Q: The target is bacterial elongation factor Ts: MARTDEFKTLVNNIAMQIAAMSPRYVRREDIPESVIAHEREVFRAQALEEGKPEAVVDRIVEGRIEKFYQEACLLEQAFIRDEERTVDDIIKDAITRTGENMLVRRFARFQLGESLEA

The starting binder is a nanobody, numbered sequentially along its chain: EVQLVESGGGVVQPGGSLRLSCAASGSISSFNIMAWYRQAPGKQRELVALILSDGGTYSADSVKGRFTISRVNAKDTVYLQMNSLRPEDTALYYCYMELLSRGVVSDYWGQGTLVTVSS

Structure prediction before any mutation:
């Protein structure tokens, strides 16, 4: 199998992932601190309204924040064609097989930017 | 929609053990909280134990050291191991799972399984 065909398959898979799963960021470090602080406040208020014991509210909020990362961040999303692996796993595997590290990561950022403008 | 079915309840003597099972009709790996609640006659429903998606657990003070929550993702099943049972543990036990999707919390509840501890 040609390395060019593997790269084209990866590019198509990432584009489909972004269209289907609507990530807002590439990785969690890209999320502004104010966004995380707001999400944390919302999740905490919700847990208290649900009657969750105060002793576990902070632990519940941390779990909800992790889920937020997994939904909002492309690299942390479960890959739609293989939900046992993340998109990051797929990209790392493709980089190992092709040696095309910088192009793949720049493509993921570019593709995400186009999806958000739509 | 995911359905939760509890089993394993029954009548047991004080000091005995029971293991409750909660089988989900879909994958439990997508839920961020899985838990057991109980409701004794005339009392409010209370949290007994929970397990987070990262494997972290919590148990209420009244059952700490006696009850252990666990899960097996491959079987889509959550368990509550109840040891050293006491009459005050008599209650209807409910399986609970929480899905967070796009900022919306959805709650899933089972029908409950009765545990009676009698001397």
């Amino acid at each position: 199998m040609a390395r060019t065909d593997e790269f084209k398959t990866l590019v198509n898979n990432i584009a489909m992932q972004i269209a289907a799963m609507s990530p807002r960021y590439v990785r969690r470090e890209d999320i502004p601190e104010s966004v995380i602080a707001h999400e944390r406040e919302v999740f905490r208020a919700q847990a208290l309204e649900e009657g969750k014991p105060e002793a576990v509210v902070d632990r519940i909020v941390e779990g909800r924040i992790e889920k937020f990362y997994q939904e909002a961040c492309l690299l942390e999303q479960a890959f739609i064609r293989d939900e046992e692996r993340t998109v990051d796993d797929i990209i790392k595997d493709a980089i190992t097989r092709t040696g095309e590290n910088m192009l793949v990561r720049r493509f993921a950022r570019f593709q995400l930017g186009e999806s958000l403008e739509a | 929609e995911v359905q939760l079915v509890e089993s394993g309840g029954g009548v047991v003597q004080p000091g005995g053990s029971l293991r409750l099972s909660c089988a989900a009709s879909g994958s439990i790996s997508s839920f961020n909280i899985m838990a057991w609640y109980r409701q004794a006659p005339g009392k409010q429903r209370e949290l007994v134990a929970l397990i987070l998606s990262d494997g972290g657990t919590y148990s209420a003070d009244s059952v700490k050291g006696r009850f252990t929550i666990s899960r097996v993702n491959a079987k889509d099943t959550v368990y509550l191991q109840m040891n050293s049972l006491r009459p005050e543990d008599t209650a209807l036990y409910y399986c609970y799972m929480e899905l967070l999707s796009r900022g919306v919390v959805s709650d899933y509840w089972g029908q409950g399984t009765l545990v009676t501890v009698s001397s």

A: Every structure and outcome here is a computed prediction, with nothing measured in an assay.

Q: The first round is L52F, in CDR2, where the leucine rests against target R59. What happens?

A: It is predicted to bind better and becomes the working design. The ring reaches target V56 and I60 as well as R59, probably covering more of this helix's nonpolar surface. Binder D54 gains a salt bridge to R59, while binder T57 loses its backbone hydrogen bond there.

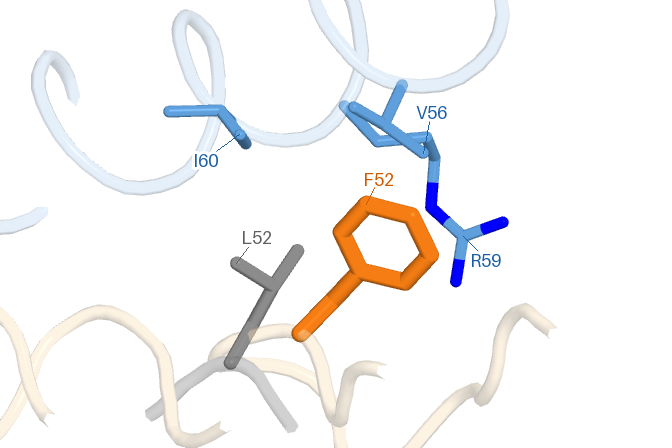
L52F beside target V56, R59 and I60, with the old side chain gray, the new one orange and the target blue. In every panel, a dashed line is a polar contact in that particular model; some don't hold up in repeat predictions, and the text doesn't count them.

Q: What about S30N+Y96D+G103Q? S30's backbone hydrogen-bonds to target K67, while Y96 and G103 graze target K52 and E71, respectively.

A: This ranks worse. N30 and D96 hold no lasting contact, and binder E98 loses its salt bridge to target K52. Those lost polar links may explain the drop.

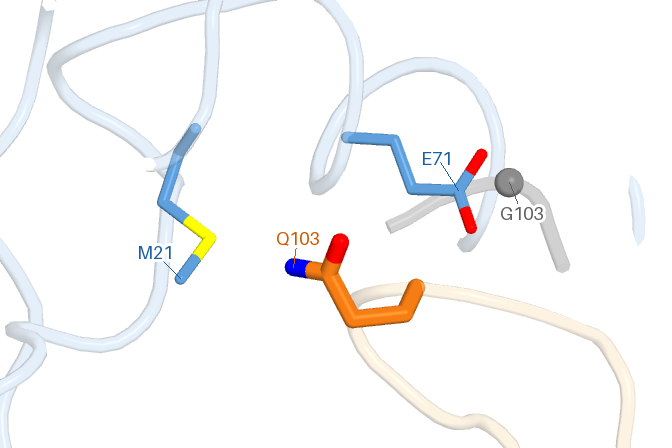
G103Q near target M21 and E71, with the old binder overlaid on the new pose.

Q: Next is Y58S+E98Q+L100V. Y58 touches target V56. In CDR3, E98 forms salt bridges with target K52 and R64 despite lying near acidic E50, and L100 lies against target F43, R64 and K67.

A: It is a far poorer predicted binder, with no reliable placement on the target. Removing a charge while shrinking two nonpolar surfaces may cost too much, but the effects cannot be separated.

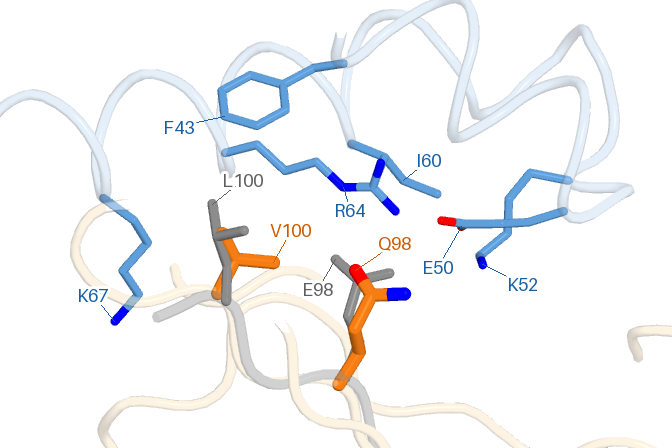
L100V and E98Q overlaid on the earlier pose, near target F43, K52 and R64.

Q: And N32S+Y58K+L100Q? N32, in CDR1, touches target G63 and R64 and hydrogen-bonds to the latter's backbone; Y58 and L100 sit as before.

A: The variant is predicted to bind worse. K58 and Q100 keep their neighbors, and Q100 adds a hydrogen bond to target R64's backbone, but S32 loses contact. Binder S30 also releases target K67, so a looser CDR1 may contribute.

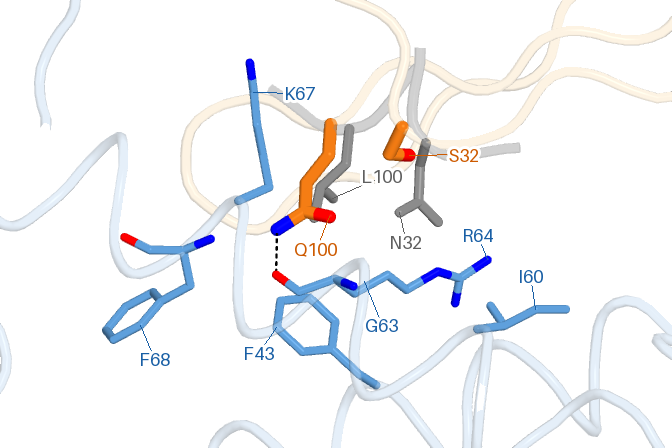
L100Q and N32S near target F43, G63, R64 and K67.

Q: How does I33T+E98W+L100Y fare? I33 rests on target I60, E98 has its salt bridges, and L100 meets target F43, R64 and K67.

A: Far worse in the ranking, and no dependable complex emerges. Losing E98's charge is again a suspect, though the added bulk or the polar threonine could also matter.

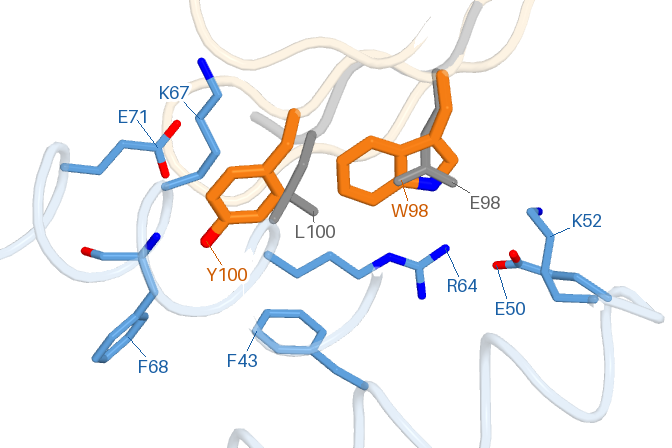
E98W and L100Y overlaid on the earlier pose, near target F43, K52, R64 and K67.

Q: Then comes R102G+S106T+D107H, all in CDR3. R102 hydrogen-bonds to target E71 through its backbone, and the others have no stable partner.

A: This is a better predicted binder, and all three substitutions enter the working design. Glycine keeps the backbone bond, which needs no arginine side chain. T106 stays free, while H107 touches and hydrogen-bonds to target E50. Replacing an acid near that glutamate plausibly helps, though no substitution is tested alone.

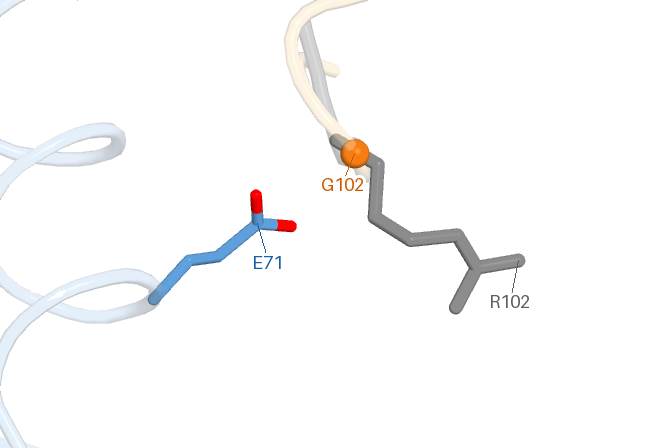
R102G beside target E71.

Q: What does F52L do, given that the ring spans target V56, R59 and I60?

A: It ranks far worse. Leucine retains only R59, binder D54 loses its salt bridge, and binder N32 loses its contacts with target I60 and G63. The ring appears to support neighboring interactions as well as its own.

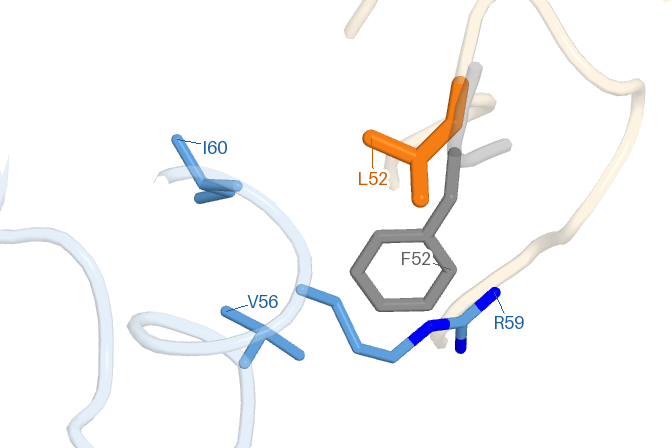
F52L beside target V56, R59 and I60.

Q: Now I33V+F52Y+L100F. I33 meets target I60, F52 spans the same helix, and L100 touches target F43, R64, K67 and F68.

A: The combination is predicted to bind better and is carried forward. V33 and Y52 preserve their contacts, and F100 keeps all but F68. Binder L47 and Y58 gain target V56 and A55, respectively, and binder G103's backbone bonds to target Q46, although binder N32 loses links. A ring at 100 may suit target F43 and the long stems of R64 and K67, but the credit belongs to the set.

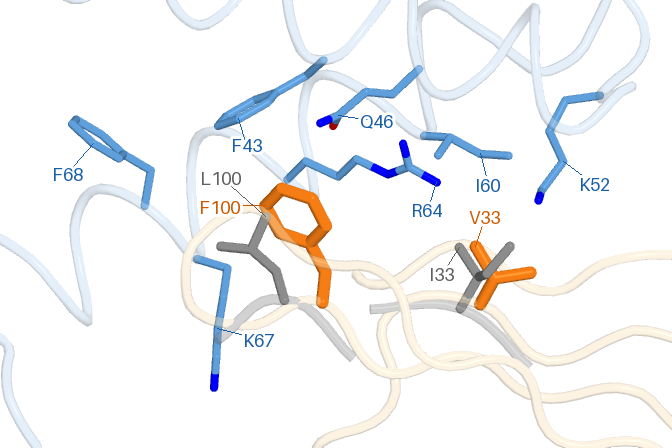
L100F and I33V near target F43, I60, R64 and K67.

Q: What about Y52W, where tyrosine covers target V56, R59 and I60?

A: Tryptophan makes a poorer predicted binder. It reaches the same residues, but binder V33 comes off target I60 and binder L47 off target V56. The larger ring system may push its neighbors away.

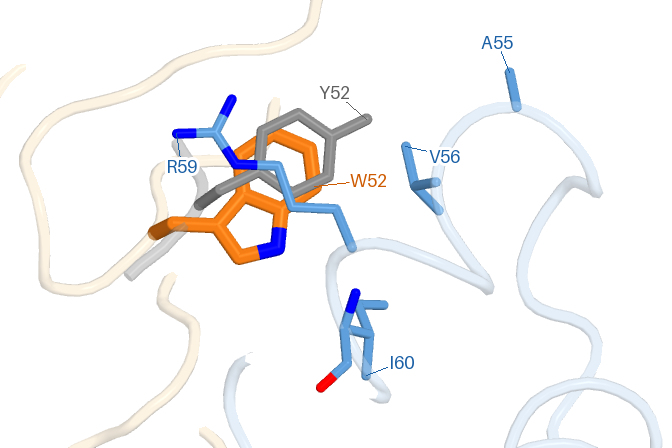
Y52W beside target A55, V56, R59 and I60.

Q: Next, D54E+F100I+S101P. D54 pairs with target R59, F100 lies against target F43, R64 and K67, and S101 hydrogen-bonds to target E71.

A: That ranks worse. E54 keeps the salt bridge, but I100 misses target F43, and proline has no hydroxyl to offer E71. Binder V33 and Y52 also lose nonpolar contacts, suggesting that the disturbance spreads beyond CDR3.

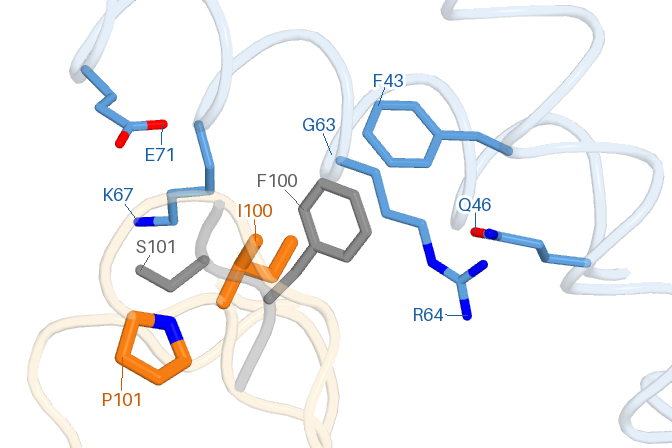
F100I and S101P near target F43, R64, K67 and E71.

Q: And Y52L+S53N+Y58I in CDR2? Y52 spans target V56, R59 and I60, S53 brushes target G63, and Y58 covers target A55 and V56.

A: This variant is predicted to bind far worse. L52 keeps only R59, I58 only V56, and N53 has no lasting partner. Given the earlier lone leucine substitution, losing the ring at 52 is probably a major cause.

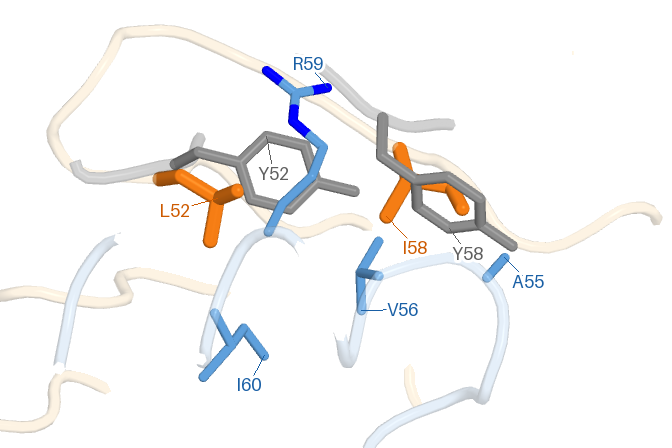
Y52L and Y58I beside target A55, V56, R59 and I60.

Q: How about L50I+F100T+S101P? L50 lightly touches target V56 and I60, F100 meets target F43, R64 and K67, and S101 bonds to target E71.

A: The result is a poorer predicted binder. I50 settles against target I60, but T100 retains only R64 and P101 merely skims E71. Binder V105 picks up target F43, apparently without compensating. As in the other proline variant, binder V33 and Y52 lose contacts.

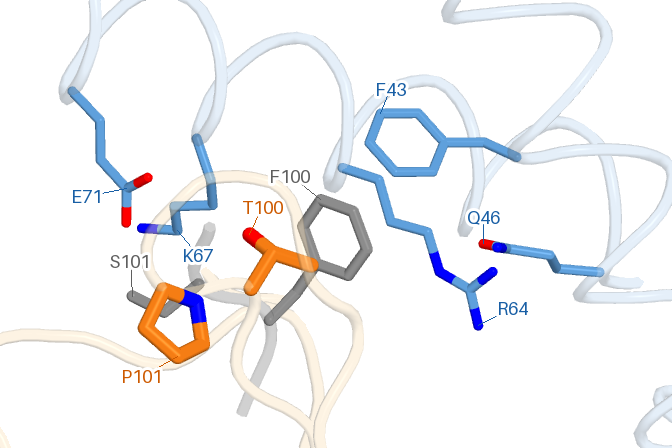
F100T and S101P near target F43, R64, K67 and E71.

Q: Then N32S+Y52F+F100Y. N32 touches target G63, Y52 covers target V56, R59 and I60, and F100 lies against target F43, R64 and K67.

A: It ranks worse. F52 keeps its contacts, but S32 has none that persist, and Y100 trades target R64 for F68 and E71. Binder G103 loses its bond to target Q46, so the added hydroxyl may shift CDR3.

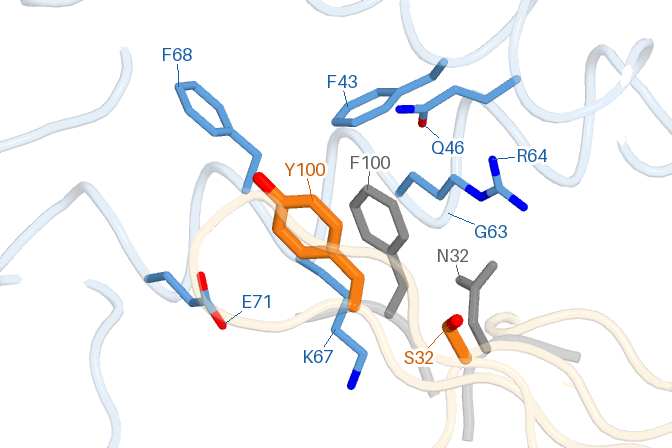
F100Y and N32S near target F43, G63, R64, F68 and E71.

Q: What happens with Y96K+E98N+S101A? Y96 hydrogen-bonds to target K52, E98 pairs with target K52 and R64, and S101 bonds to target E71.

A: It is predicted to bind far worse and finds no trustworthy binding position. An acid is removed and a lysine added where the target is already positive, which is likely unfavorable. Every variant replacing E98 loses a dependable placement, although each carries other substitutions.

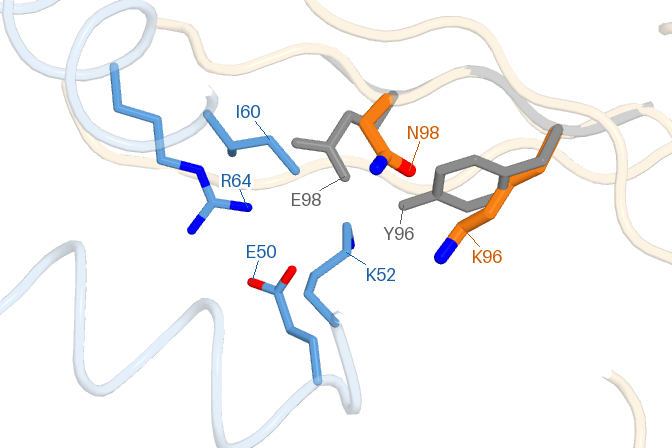
E98N and Y96K overlaid on the earlier pose, near target E50, K52 and R64.

Q: And N32Y+D54S+G102A? N32 touches target G63, D54 pairs with target R59, and G102's backbone bonds to target E71.

A: This ranks worse, even though Y32 adds contacts with target R64 and K67 and A102 keeps the backbone bond. S54 offers R59 only a neutral hydrogen bond, and binder G103 releases target Q46. The lost charge pairing may outweigh the gains.

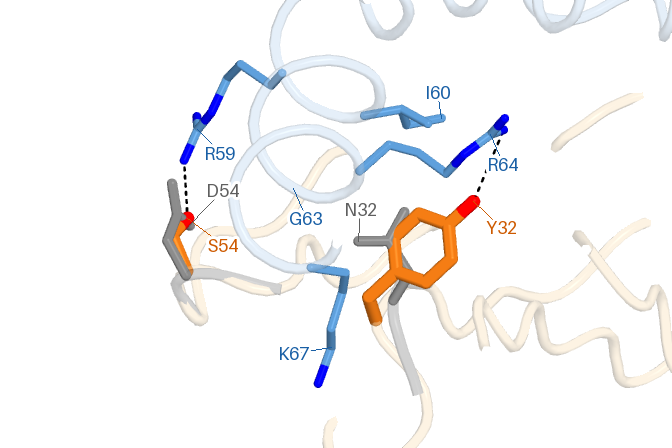
N32Y and D54S near target R59, G63, R64 and K67.

Q: What about Y96W+F100H+G102I? Y96 hydrogen-bonds to target K52, F100 meets target F43, R64 and K67, and G102's backbone bonds to target E71.

A: It is a far poorer predicted binder. W96 touches K52 without the hydrogen bond, while H100 and I102 keep their partners. Binder S101 loses its bond to E71, and binder V33 and L47 lose nonpolar contacts. These changes only partly explain so large a drop.

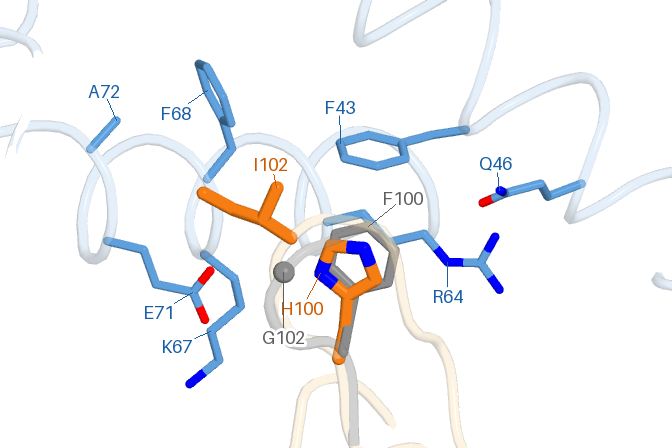
F100H and G102I near target F43, R64, K67 and E71.

Q: Which design ranks best overall?

A: The working design from round eight, which carries I33V+L52Y+L100F+R102G+S106T+D107H. It is predicted to bind far better than the start, with a confidently modelled interface.

Its sequence is: EVQLVESGGGVVQPGGSLRLSCAASGSISSFNVMAWYRQAPGKQRELVALIYSDGGTYSADSVKGRFTISRVNAKDTVYLQMNSLRPEDTALYYCYMELFSGGVVTHYWGQGTLVTVSS

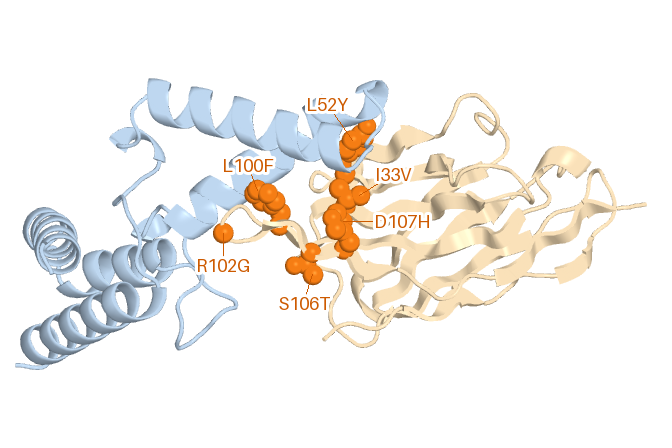
The final complex, with the target pale blue, the binder pale orange and side chains that differ from the start as orange spheres.

Q: What does this target want from a binder?

A: The predictions most clearly favor phenylalanine or tyrosine at binder position 52, across target V56, R59 and I60; leucine seems too small and tryptophan too bulky. Binder V33, L47 and Y58 extend that nonpolar cover.

The remaining preferences are less certain because they come from combined substitutions. The predictions favor acids at binder 54 and 98, facing target R59 and the K52 and R64 pair, and phenylalanine at 100 against target F43, R64 and K67. They also favor hydroxyls at binder 96 and 101 for target K52 and E71, glycines at 102 and 103 bonding through the backbone, and histidine at 107 beside target E50. They argue against removing those acids, putting proline at 101, or placing serine at 32 or a small or polar side chain at 100.